Antibody variants against the thioester hydrolase YbgC

The target is the acyl-CoA thioester hydrolase YbgC from Planctomycetota: MLSEHSTELRVRYDECDPMGLVHHSNYLRYMEIARTELFRASGGNYRDLEASGLFVVVVRIECNYRQPAKYDDLLTIHVQIDRVTEAKIEQSYRVERDGLSLLTAKITLAVINSAGRPQRIPDSLR

The starting antibody Fv, with each chain numbered sequentially: VH: QVQLQQWGAGLLKPSETLSLTCAVYGGSFIKYHYSWIRQPPGKGLEWIGEIYHKGITNYNPSLKSRVTMSVDTSKNQFSLKVSSVTAADTAVYFCARLRGVFKTIAVWGKGTTVTVSS VL: QSVLTQPPSASGTPGQRVSISCSGSSSNIGIEFVWWYQQLPGTAPKLLIFIDHKRPSGVPDRFSGSKSGTSASLAISGLRSEDEADYYCAAREYNTEPVVFGTGTKVTVL

Predicted structure:
Amino acid sequence: MLSEHSTELRVRYDECDPMGLVHHSNYLRYMEIARTELFRASGGNYRDLEASGLFVVVVRIECNYRQPAKYDDLLTIHVQIDRVTEAKIEQSYRVERDGLSLLTAKITLAVINSAGRPQRIPDSLR
Amino acid sequence: QVQLQQWGAGLLKPSETLSLTCAVYGGSFIKYHYSWIRQPPGKGLEWIGEIYHKGITNYNPSLKSRVTMSVDTSKNQFSLKVSSVTAADTAVYFCARLRGVFKTIAVWGKGTTVTVSS
Amino acid sequence: QSVLTQPPSASGTPGQRVSISCSGSSSNIGIEFVWWYQQLPGTAPKLLIFIDHKRPSGVPDRFSGSKSGTSASLAISGLRSEDEADYYCAAREYNTEPVVFGTGTKVTVL
């Protein structure tokens, strides 16, 4: 499992309010894209993980909003795995535009089965 | 292994402009931030600022009026200029590459001694 | 510009434990991660600790970092003569993210 990854994406019109600023909730989607690409770059596939009966879920998100993103900005989303315990994955994120930090965040993930019960973090996510 | 090689004039007169360059070898130049840090003789470290490979900068507020950083992506280089130098600018100047989510100052150059004469 | 306050010196004999404090504020250490750097005489600083407590590859586990509130601490257990160096903490200020360094601590091995 790679310990970090970065992903670029362009802010779309439907992600913004009438002033052209990204609604704060859309940063969660940007970070989800980034951690998905981290797993893909590590040789993983969430579809295959889910077919095996394991589902990655968010337990906690902390965000620090520093500067707004705007329509048509090219964002770079950095994700880093800080720690993997038996039950949790802790990650840090930075969303930037041309090197300026727009948002930093910490996300705690867990794995559940199809019955919704917590599972040990599988080796493919370690 | 990423390596940084730095150079520039080591002896200046007051009011001159300090100019230093740092080149990145053995790794990617793009998608990184770069920094200059200085250390006066017998003193601690002072962060001068940082620059993204596309040119956006963030400078130490106490130096901002005299500092300019730039990049030359075609040469994998970044540069520092400090205008109107005085004896207080005498220091060892380090270039560095930052990495990761936290922009950690991780890889350092070997340093360039700059002396401002009286 | 803000600075992080460290004791100017610390000392110990081989095998002892030495601790170095780093005092900051709510706008830096209180909400941002702390880094530690080792600077051997005549060399560039080397990253010793990041994310308050993590060691890069190649840094011995006798180096440990911790943080509480607006203060951080570096501990060196099993002190060795090669640990004689200057040590600096660092953090970013929250707002515009300038890096602030600690005042530095010279560790002497007696």

All structures and effects described here are computed rather than measured, and real binding may differ.

What does light Glu97→Asp, in CDR-L3, do to the starting design? The mutant is predicted to bind worse. The glutamate forms a salt bridge with target Arg66 and a hydrogen bond with target Ser101, whereas with aspartate the complex cannot be placed reliably. Since the charge is the same, the shorter reach may be the problem. The start remains the working design.

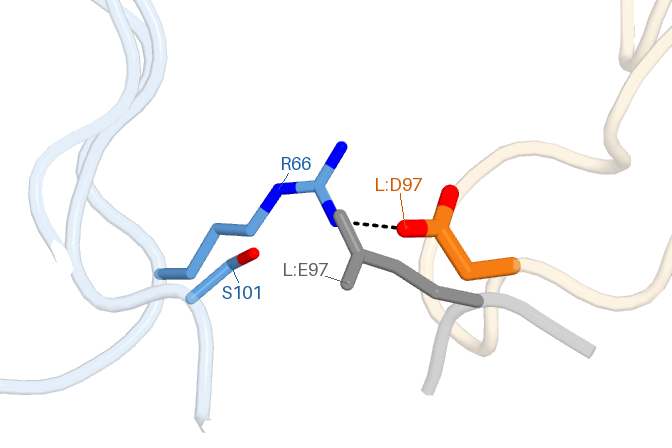
Light Glu97→Asp near target Arg66 and Ser101, with the old side chain in gray, the new one in orange and target residues in blue. Dashes in these pictures mark polar contacts in a single prediction; some don't hold up in repeat predictions, and the text doesn't count them.

What about reversing a charge in CDR-H3, with heavy Lys103→Asp? Predicted binding is reduced, and lysine stays. It lies against target Arg94, so an acid might seem a natural substitute, yet the mutant's position on the target is uncertain. Aspartate may be too short to supply the same packing, or may be repelled by nearby target Glu96.

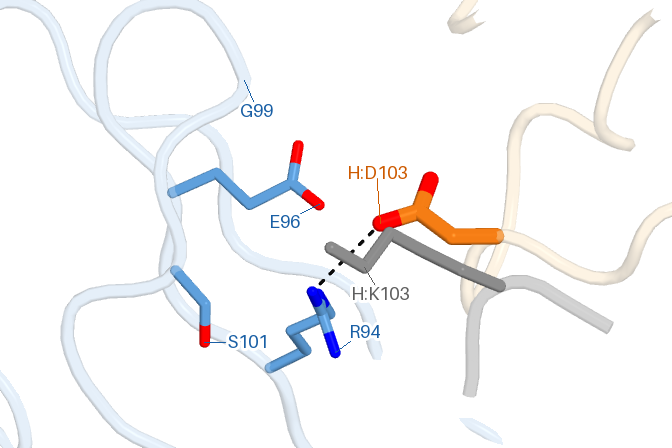
Heavy Lys103→Asp with target Arg94, Glu96, Gly99 and Ser101.

Does trimming one carbon in CDR-H2, by heavy Ile56→Val, matter? Predicted binding is essentially unchanged. Isoleucine rests on the target loop at Asp98 and Gly99, while valine only grazes Asp98, which suggests that this nonpolar contact contributes little. The change is not carried forward.

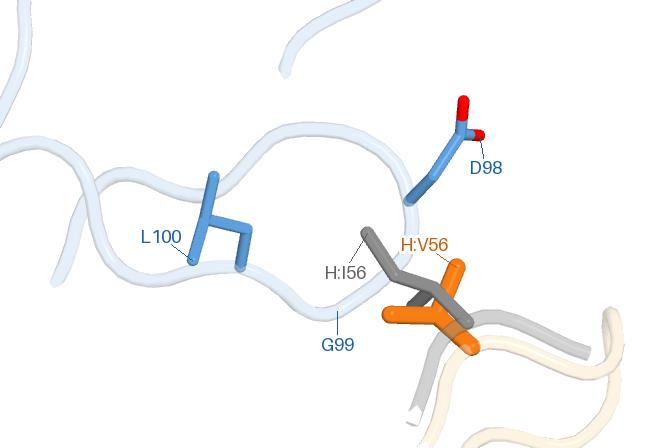
Heavy Ile56→Val beside target Asp98, Gly99 and Leu100.

How do heavy Tyr52→Gln in CDR-H2 and heavy Phe102→His in CDR-H3 fare together? The pair ranks worse and is set aside. The tyrosine covers target Asp98 and Gly99, and the phenylalanine meets target Gln80 and Ser92 on the strands. No dependable arrangement emerges for the mutant, and either change could be responsible.

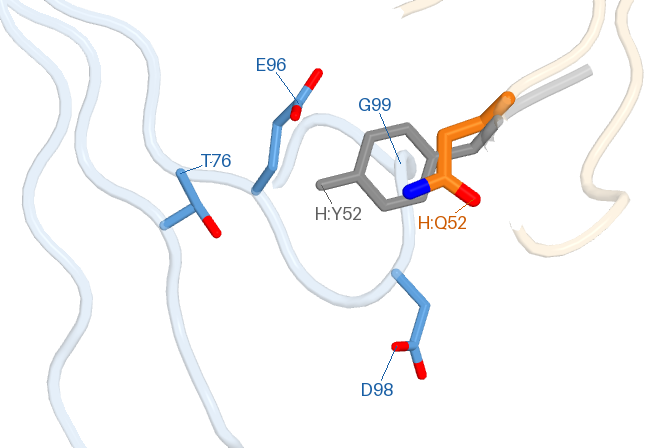
Heavy Tyr52→Gln among target Thr76, Glu96, Asp98 and Gly99.

What follows from light Ile51→Thr in CDR-L2? This mutant is predicted to bind better. Isoleucine simply leans on target Gln80 and Asp82, while threonine keeps the Asp82 contact and hydrogen bonds to Gln80. Nearby, light Lys54 gains a hydrogen bond to the backbone of target Ile81 and a contact with Asp82. Threonine's compact shape and hydroxyl plausibly suit this polar patch, and the mutant becomes the working design.

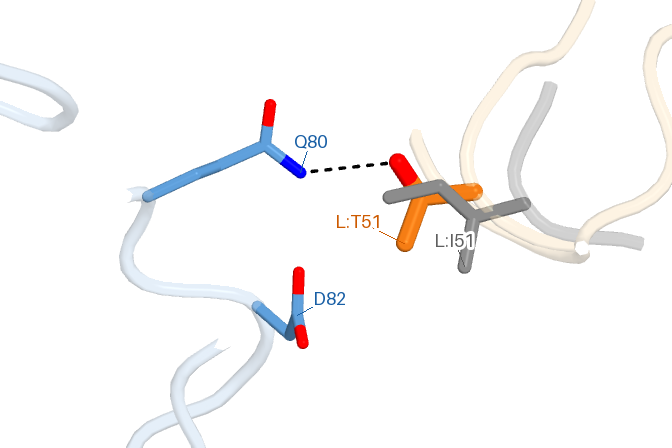
Light Ile51→Thr next to target Gln80 and Asp82.

What if one ring replaces another in CDR-L1, with light Phe33→His? The change is predicted to be tolerated, without a gain. In the working design the phenylalanine contacts target Asp82; histidine instead brushes target Ser92 and Lys106. Heavy Phe102 picks up target Gln80, while heavy Val101 loses its packing against target Arg94 and light Thr51 its packing against Asp82. These shifts appear to have little net effect, and phenylalanine is retained.

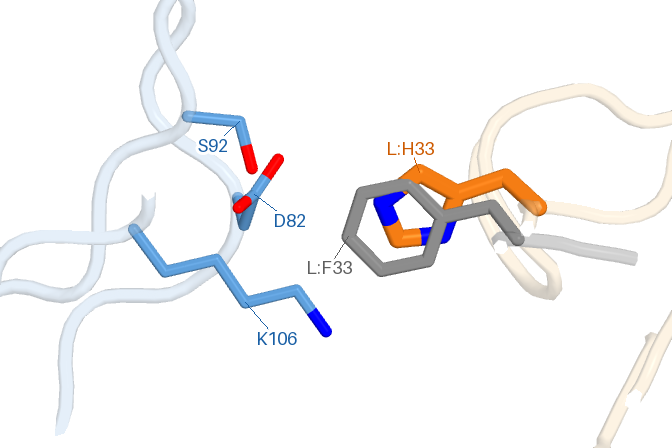
Light Phe33→His with target Asp82, Ser92 and Lys106.

How does heavy Val101→Phe, in the middle of CDR-H3, compare? It is predicted to be severely damaging. Valine nestles among target His78, Val79, Gln80, Ser92, Tyr93 and Arg94, and its backbone hydrogen bonds to Arg94. With phenylalanine, the antibody has no well-defined placement. A site so closely fitted to valine probably lacks room for a ring, and valine stays.

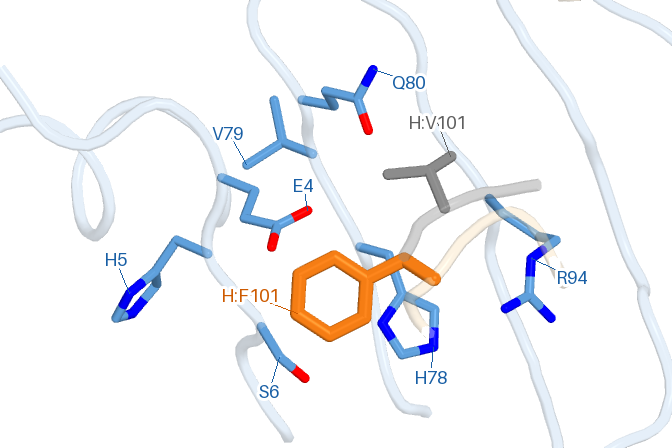
Heavy Val101→Phe amid target Glu4, His78, Val79, Gln80 and Arg94.

Does heavy Lys103→Asp behave differently now that light Thr51 is present? It ranks far worse than the working design and is again dropped. Lysine still lies along target Arg94, despite the closeness of their positive charges, and the aspartate complex is again uncertain. One unfavorable-looking charge pair is evidently a poor guide to what a whole side chain contributes.

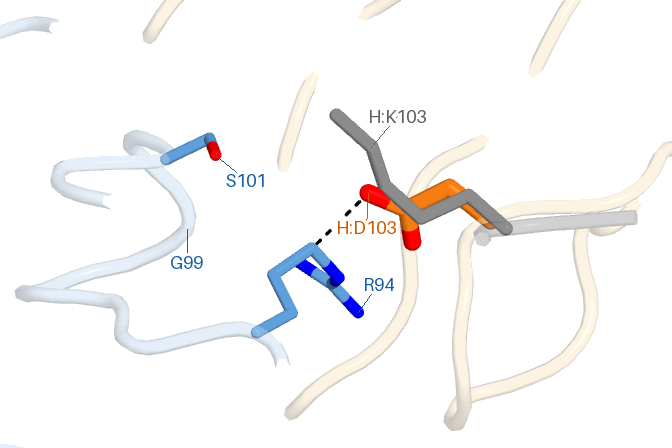
Heavy Lys103→Asp beside target Arg94, Gly99 and Ser101.

What happens with heavy Tyr52→Asn alone? It is expected to reduce affinity, so tyrosine is kept. Without the ring lying across target Asp98 and Gly99, the prediction settles on no clear binding geometry. Glycine leaves the backbone exposed, offering a flat surface that an aromatic ring may cover better than a small amide can.

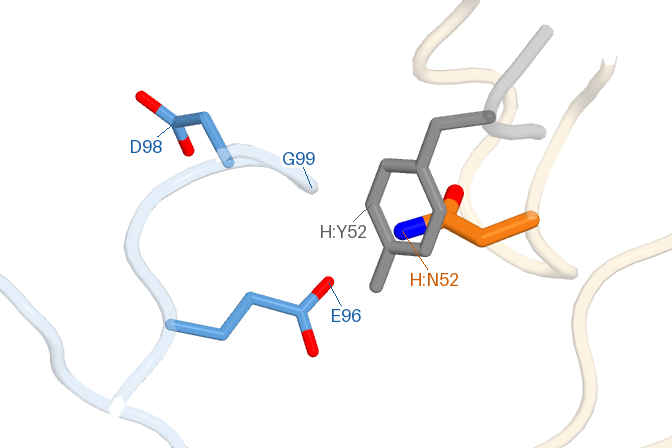
Heavy Tyr52→Asn near target Glu96, Asp98 and Gly99.

And heavy Ile56→Thr, in the same antibody loop? Predicted binding is improved. Isoleucine's packing against target Asp98 gives way to a hydrogen bond with that residue's backbone. Valine has nearly the same shape as threonine and made no difference earlier, so the hydroxyl is the likely source of the gain. Heavy Thr56 joins light Thr51 in the working design.

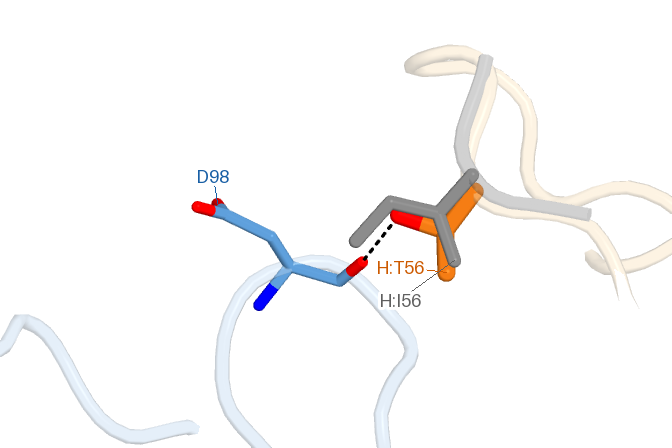
Heavy Ile56→Thr alongside target Asp98.

What comes of two changes in CDR-H3, heavy Gly100→Glu and heavy Phe102→Met? Together they are expected to enhance affinity greatly, and both enter the working design. Glutamate preserves glycine's backbone hydrogen bond to target Arg94 and adds packing against target His78. Phenylalanine at this stage touches target Ser92 and Thr104, whereas methionine reaches Gln80, Ser92 and Tyr93.

The neighbors adjust too. Heavy Val101 gains contact with target Glu4 and gives up packing against Val79, Tyr93 and Arg94, while light His53 gains a hydrogen bond to the backbone of target Asp82. The loop may be settling more comfortably on the strands, but neither change is tested alone, so the credit belongs to the pair.

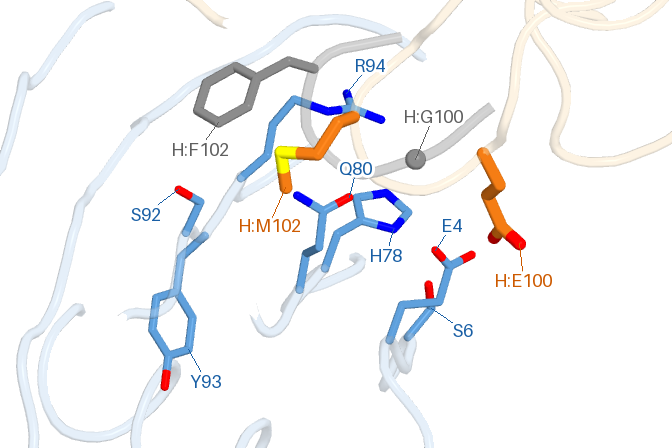
Heavy Gly100→Glu and Phe102→Met with target Glu4, His78, Gln80, Ser92, Tyr93 and Arg94.

Where does heavy Tyr52→Lys combined with light Thr51→Ser rank? Far worse, and neither is adopted. Lysine could in principle pair with target Asp98, where the tyrosine lies, and serine retains a hydroxyl like the one threonine offers target Gln80. However, the modelled complex is too uncertain to show either interaction. Earlier mutants make the missing ring a suspect, though serine may share the blame.

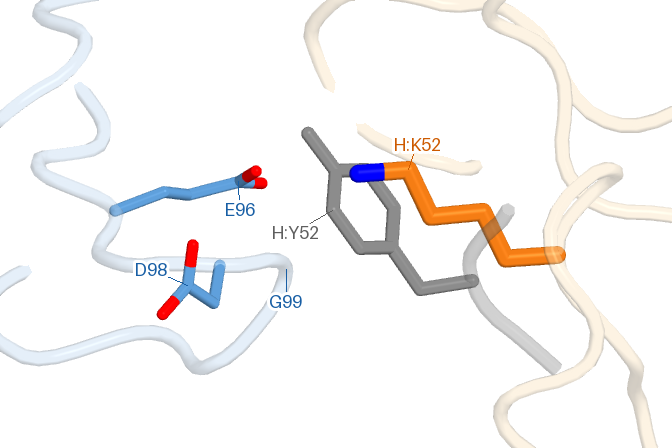
Heavy Tyr52→Lys beside target Glu96, Asp98 and Gly99.

What is the effect of light Tyr94→Glu in CDR-L3? Predicted binding stays about the same. Tyrosine lies against target Asn64 and hydrogen bonds to it, and its backbone bonds to target Arg66; glutamate makes no lasting contact. The contacts do not explain why this costs so little. The working design keeps tyrosine.

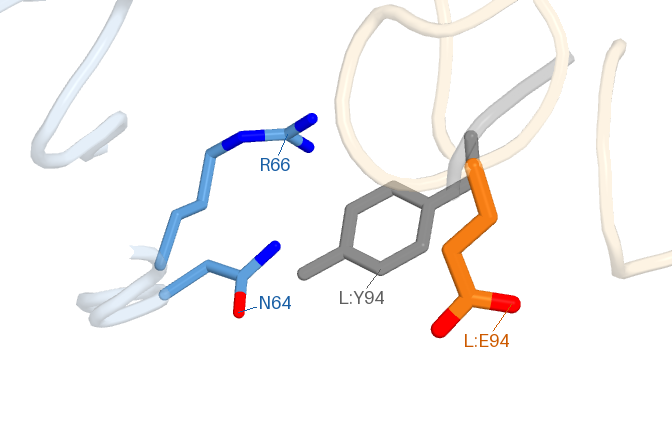
Light Tyr94→Glu near target Asn64 and Arg66.

How does the single change heavy Tyr52→Arg turn out? The mutant is predicted to bind far worse and is discarded. Arginine does form a salt bridge with target Asp98, but the ring's packing on Asp98 and Gly99 is gone, as are the bonds that heavy Lys54 and Thr56 made to Asp98. Light Thr51 also loses contact with target Asp82. New contacts from heavy Met102, heavy Lys103 and light Ile31, to target Arg94, Gly99 and Asn64 respectively, fail to compensate. Arginine seems to compete for a partner that its neighbors already serve.

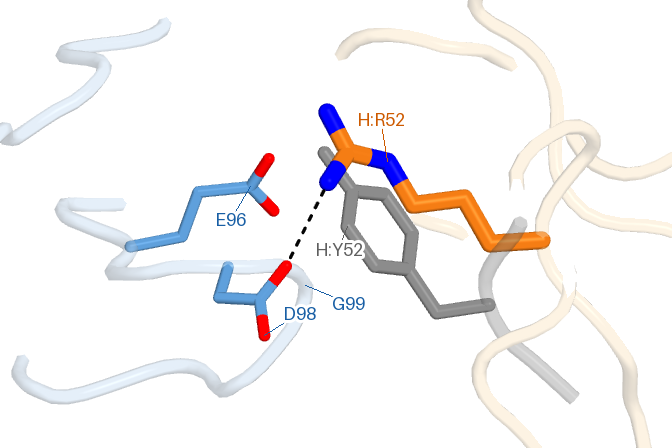
Heavy Tyr52→Arg with target Glu96, Asp98 and Gly99.

What if a side chain is removed from CDR-H1, by heavy Lys31→Gly? This is predicted to be tolerated, ranking about level with the working design. Lysine only skims target Glu8 and glycine has no consistent contact, as would fit a position on the rim of the interface. Lysine remains.

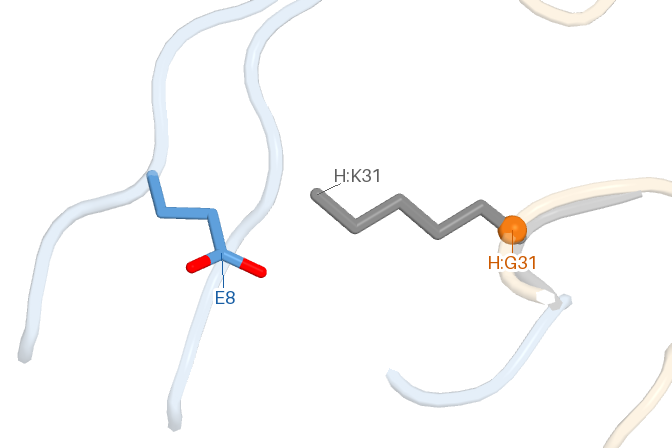
Heavy Lys31→Gly near target Glu8.

How do two larger side chains fare, light Thr51→His and light Tyr94→Trp? Predicted binding is sharply reduced, and both are left behind. Histidine still hydrogen bonds to target Gln80, but presses against that residue instead of Asp82. Tryptophan contacts target Asn64 and Arg66 and keeps the backbone bond, while losing the hydrogen bond to Asn64. Heavy Met102 and light Ile31 even gain contacts with target Arg94 and Asn64, so the size of the drop is not readily explained. Since light position 94 accepted glutamate, histidine may be the culprit, but tryptophan's bulk cannot be excluded.

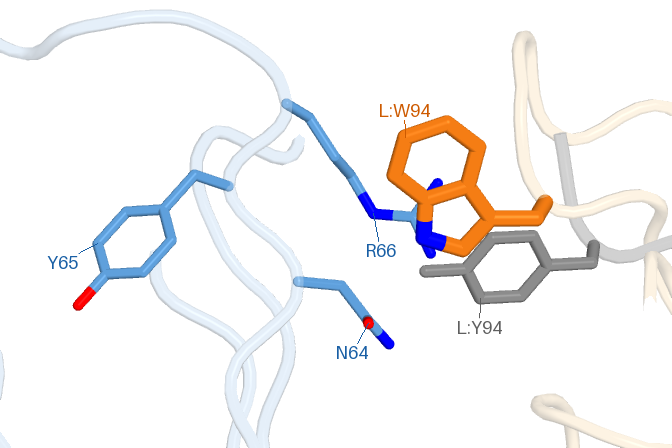
Light Tyr94→Trp beside target Asn64, Tyr65 and Arg66.

What about heavy Glu100→Val together with light Tyr94→Phe? Predicted binding is effectively unchanged, and the working design stands. Valine loses the contact with target His78 but keeps the backbone bond to Arg94. Phenylalanine loses the hydrogen bond to target Asn64, rests against Asn64 and Arg66, and keeps the backbone bond to Arg66. Unless the two effects cancel, neither the acid nor the hydroxyl is essential.

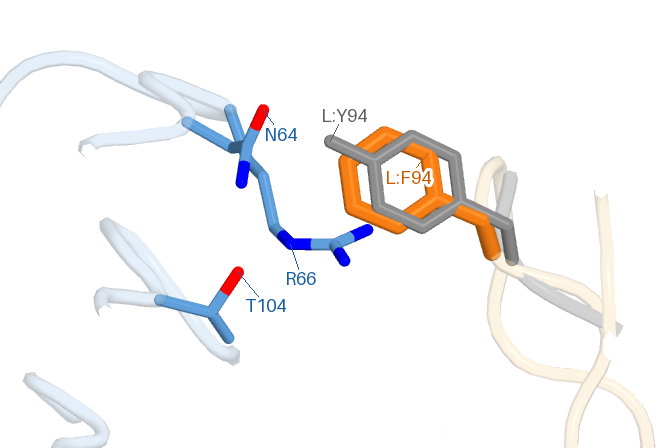
Light Tyr94→Phe with target Asn64, Arg66 and Thr104.

The best design overall carries light Ile51→Thr and heavy Ile56→Thr, Gly100→Glu and Phe102→Met. It ranks far better than the start, and its interface is predicted with confidence.

Its sequence is: VH: QVQLQQWGAGLLKPSETLSLTCAVYGGSFIKYHYSWIRQPPGKGLEWIGEIYHKGTTNYNPSLKSRVTMSVDTSKNQFSLKVSSVTAADTAVYFCARLREVMKTIAVWGKGTTVTVSS VL: QSVLTQPPSASGTPGQRVSISCSGSSSNIGIEFVWWYQQLPGTAPKLLIFTDHKRPSGVPDRFSGSKSGTSASLAISGLRSEDEADYYCAAREYNTEPVVFGTGTKVTVL

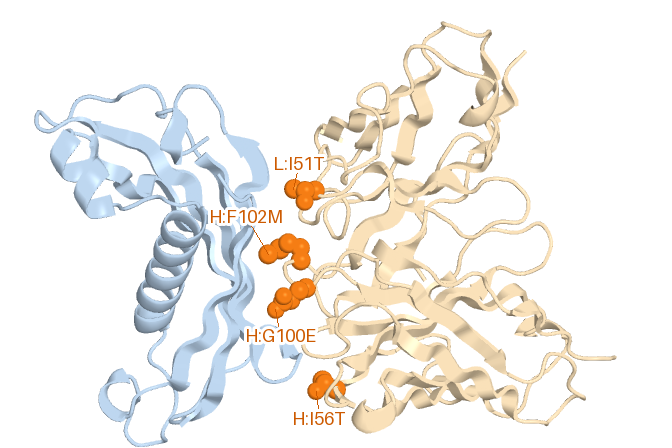
The whole final complex, with the target in pale blue, the antibody in pale orange and the side chains that differ from the start as orange spheres.

What, then, does this target want from a binder? On its strands, the predictions favor a CDR-H3 whose backbone bonds to target Arg94 from heavy positions 100 and 101. They prefer compact valine to phenylalanine at heavy 101, and flexible methionine at heavy 102 paired with glutamate, or apparently valine, at 100. Flanking these, heavy Arg99 forms a salt bridge with target Glu4 and heavy Lys103 lies along Arg94.

At the target's Asp98 and Gly99 loop, the predictions favor tyrosine at heavy 52 and a hydrogen-bonding threonine at heavy 56, accompanied by heavy His33 and Lys54. At target Gln80 to Asp82 they favor another threonine, light 51, with light His53 and Lys54 bonding to the target backbone. Glutamate is preferred to aspartate at light 97 in the starting design, although it is not among the final contacts.

Heavy 31, light 33 and light 94 appear more forgiving. The predictions argue against a bulky ring at heavy 101, aspartate at heavy 103, and trading the heavy Tyr52 ring for an amide or a positive charge. Serine or histidine at light 51 and tryptophan at light 94 also warrant caution, though each is seen only in a double mutant.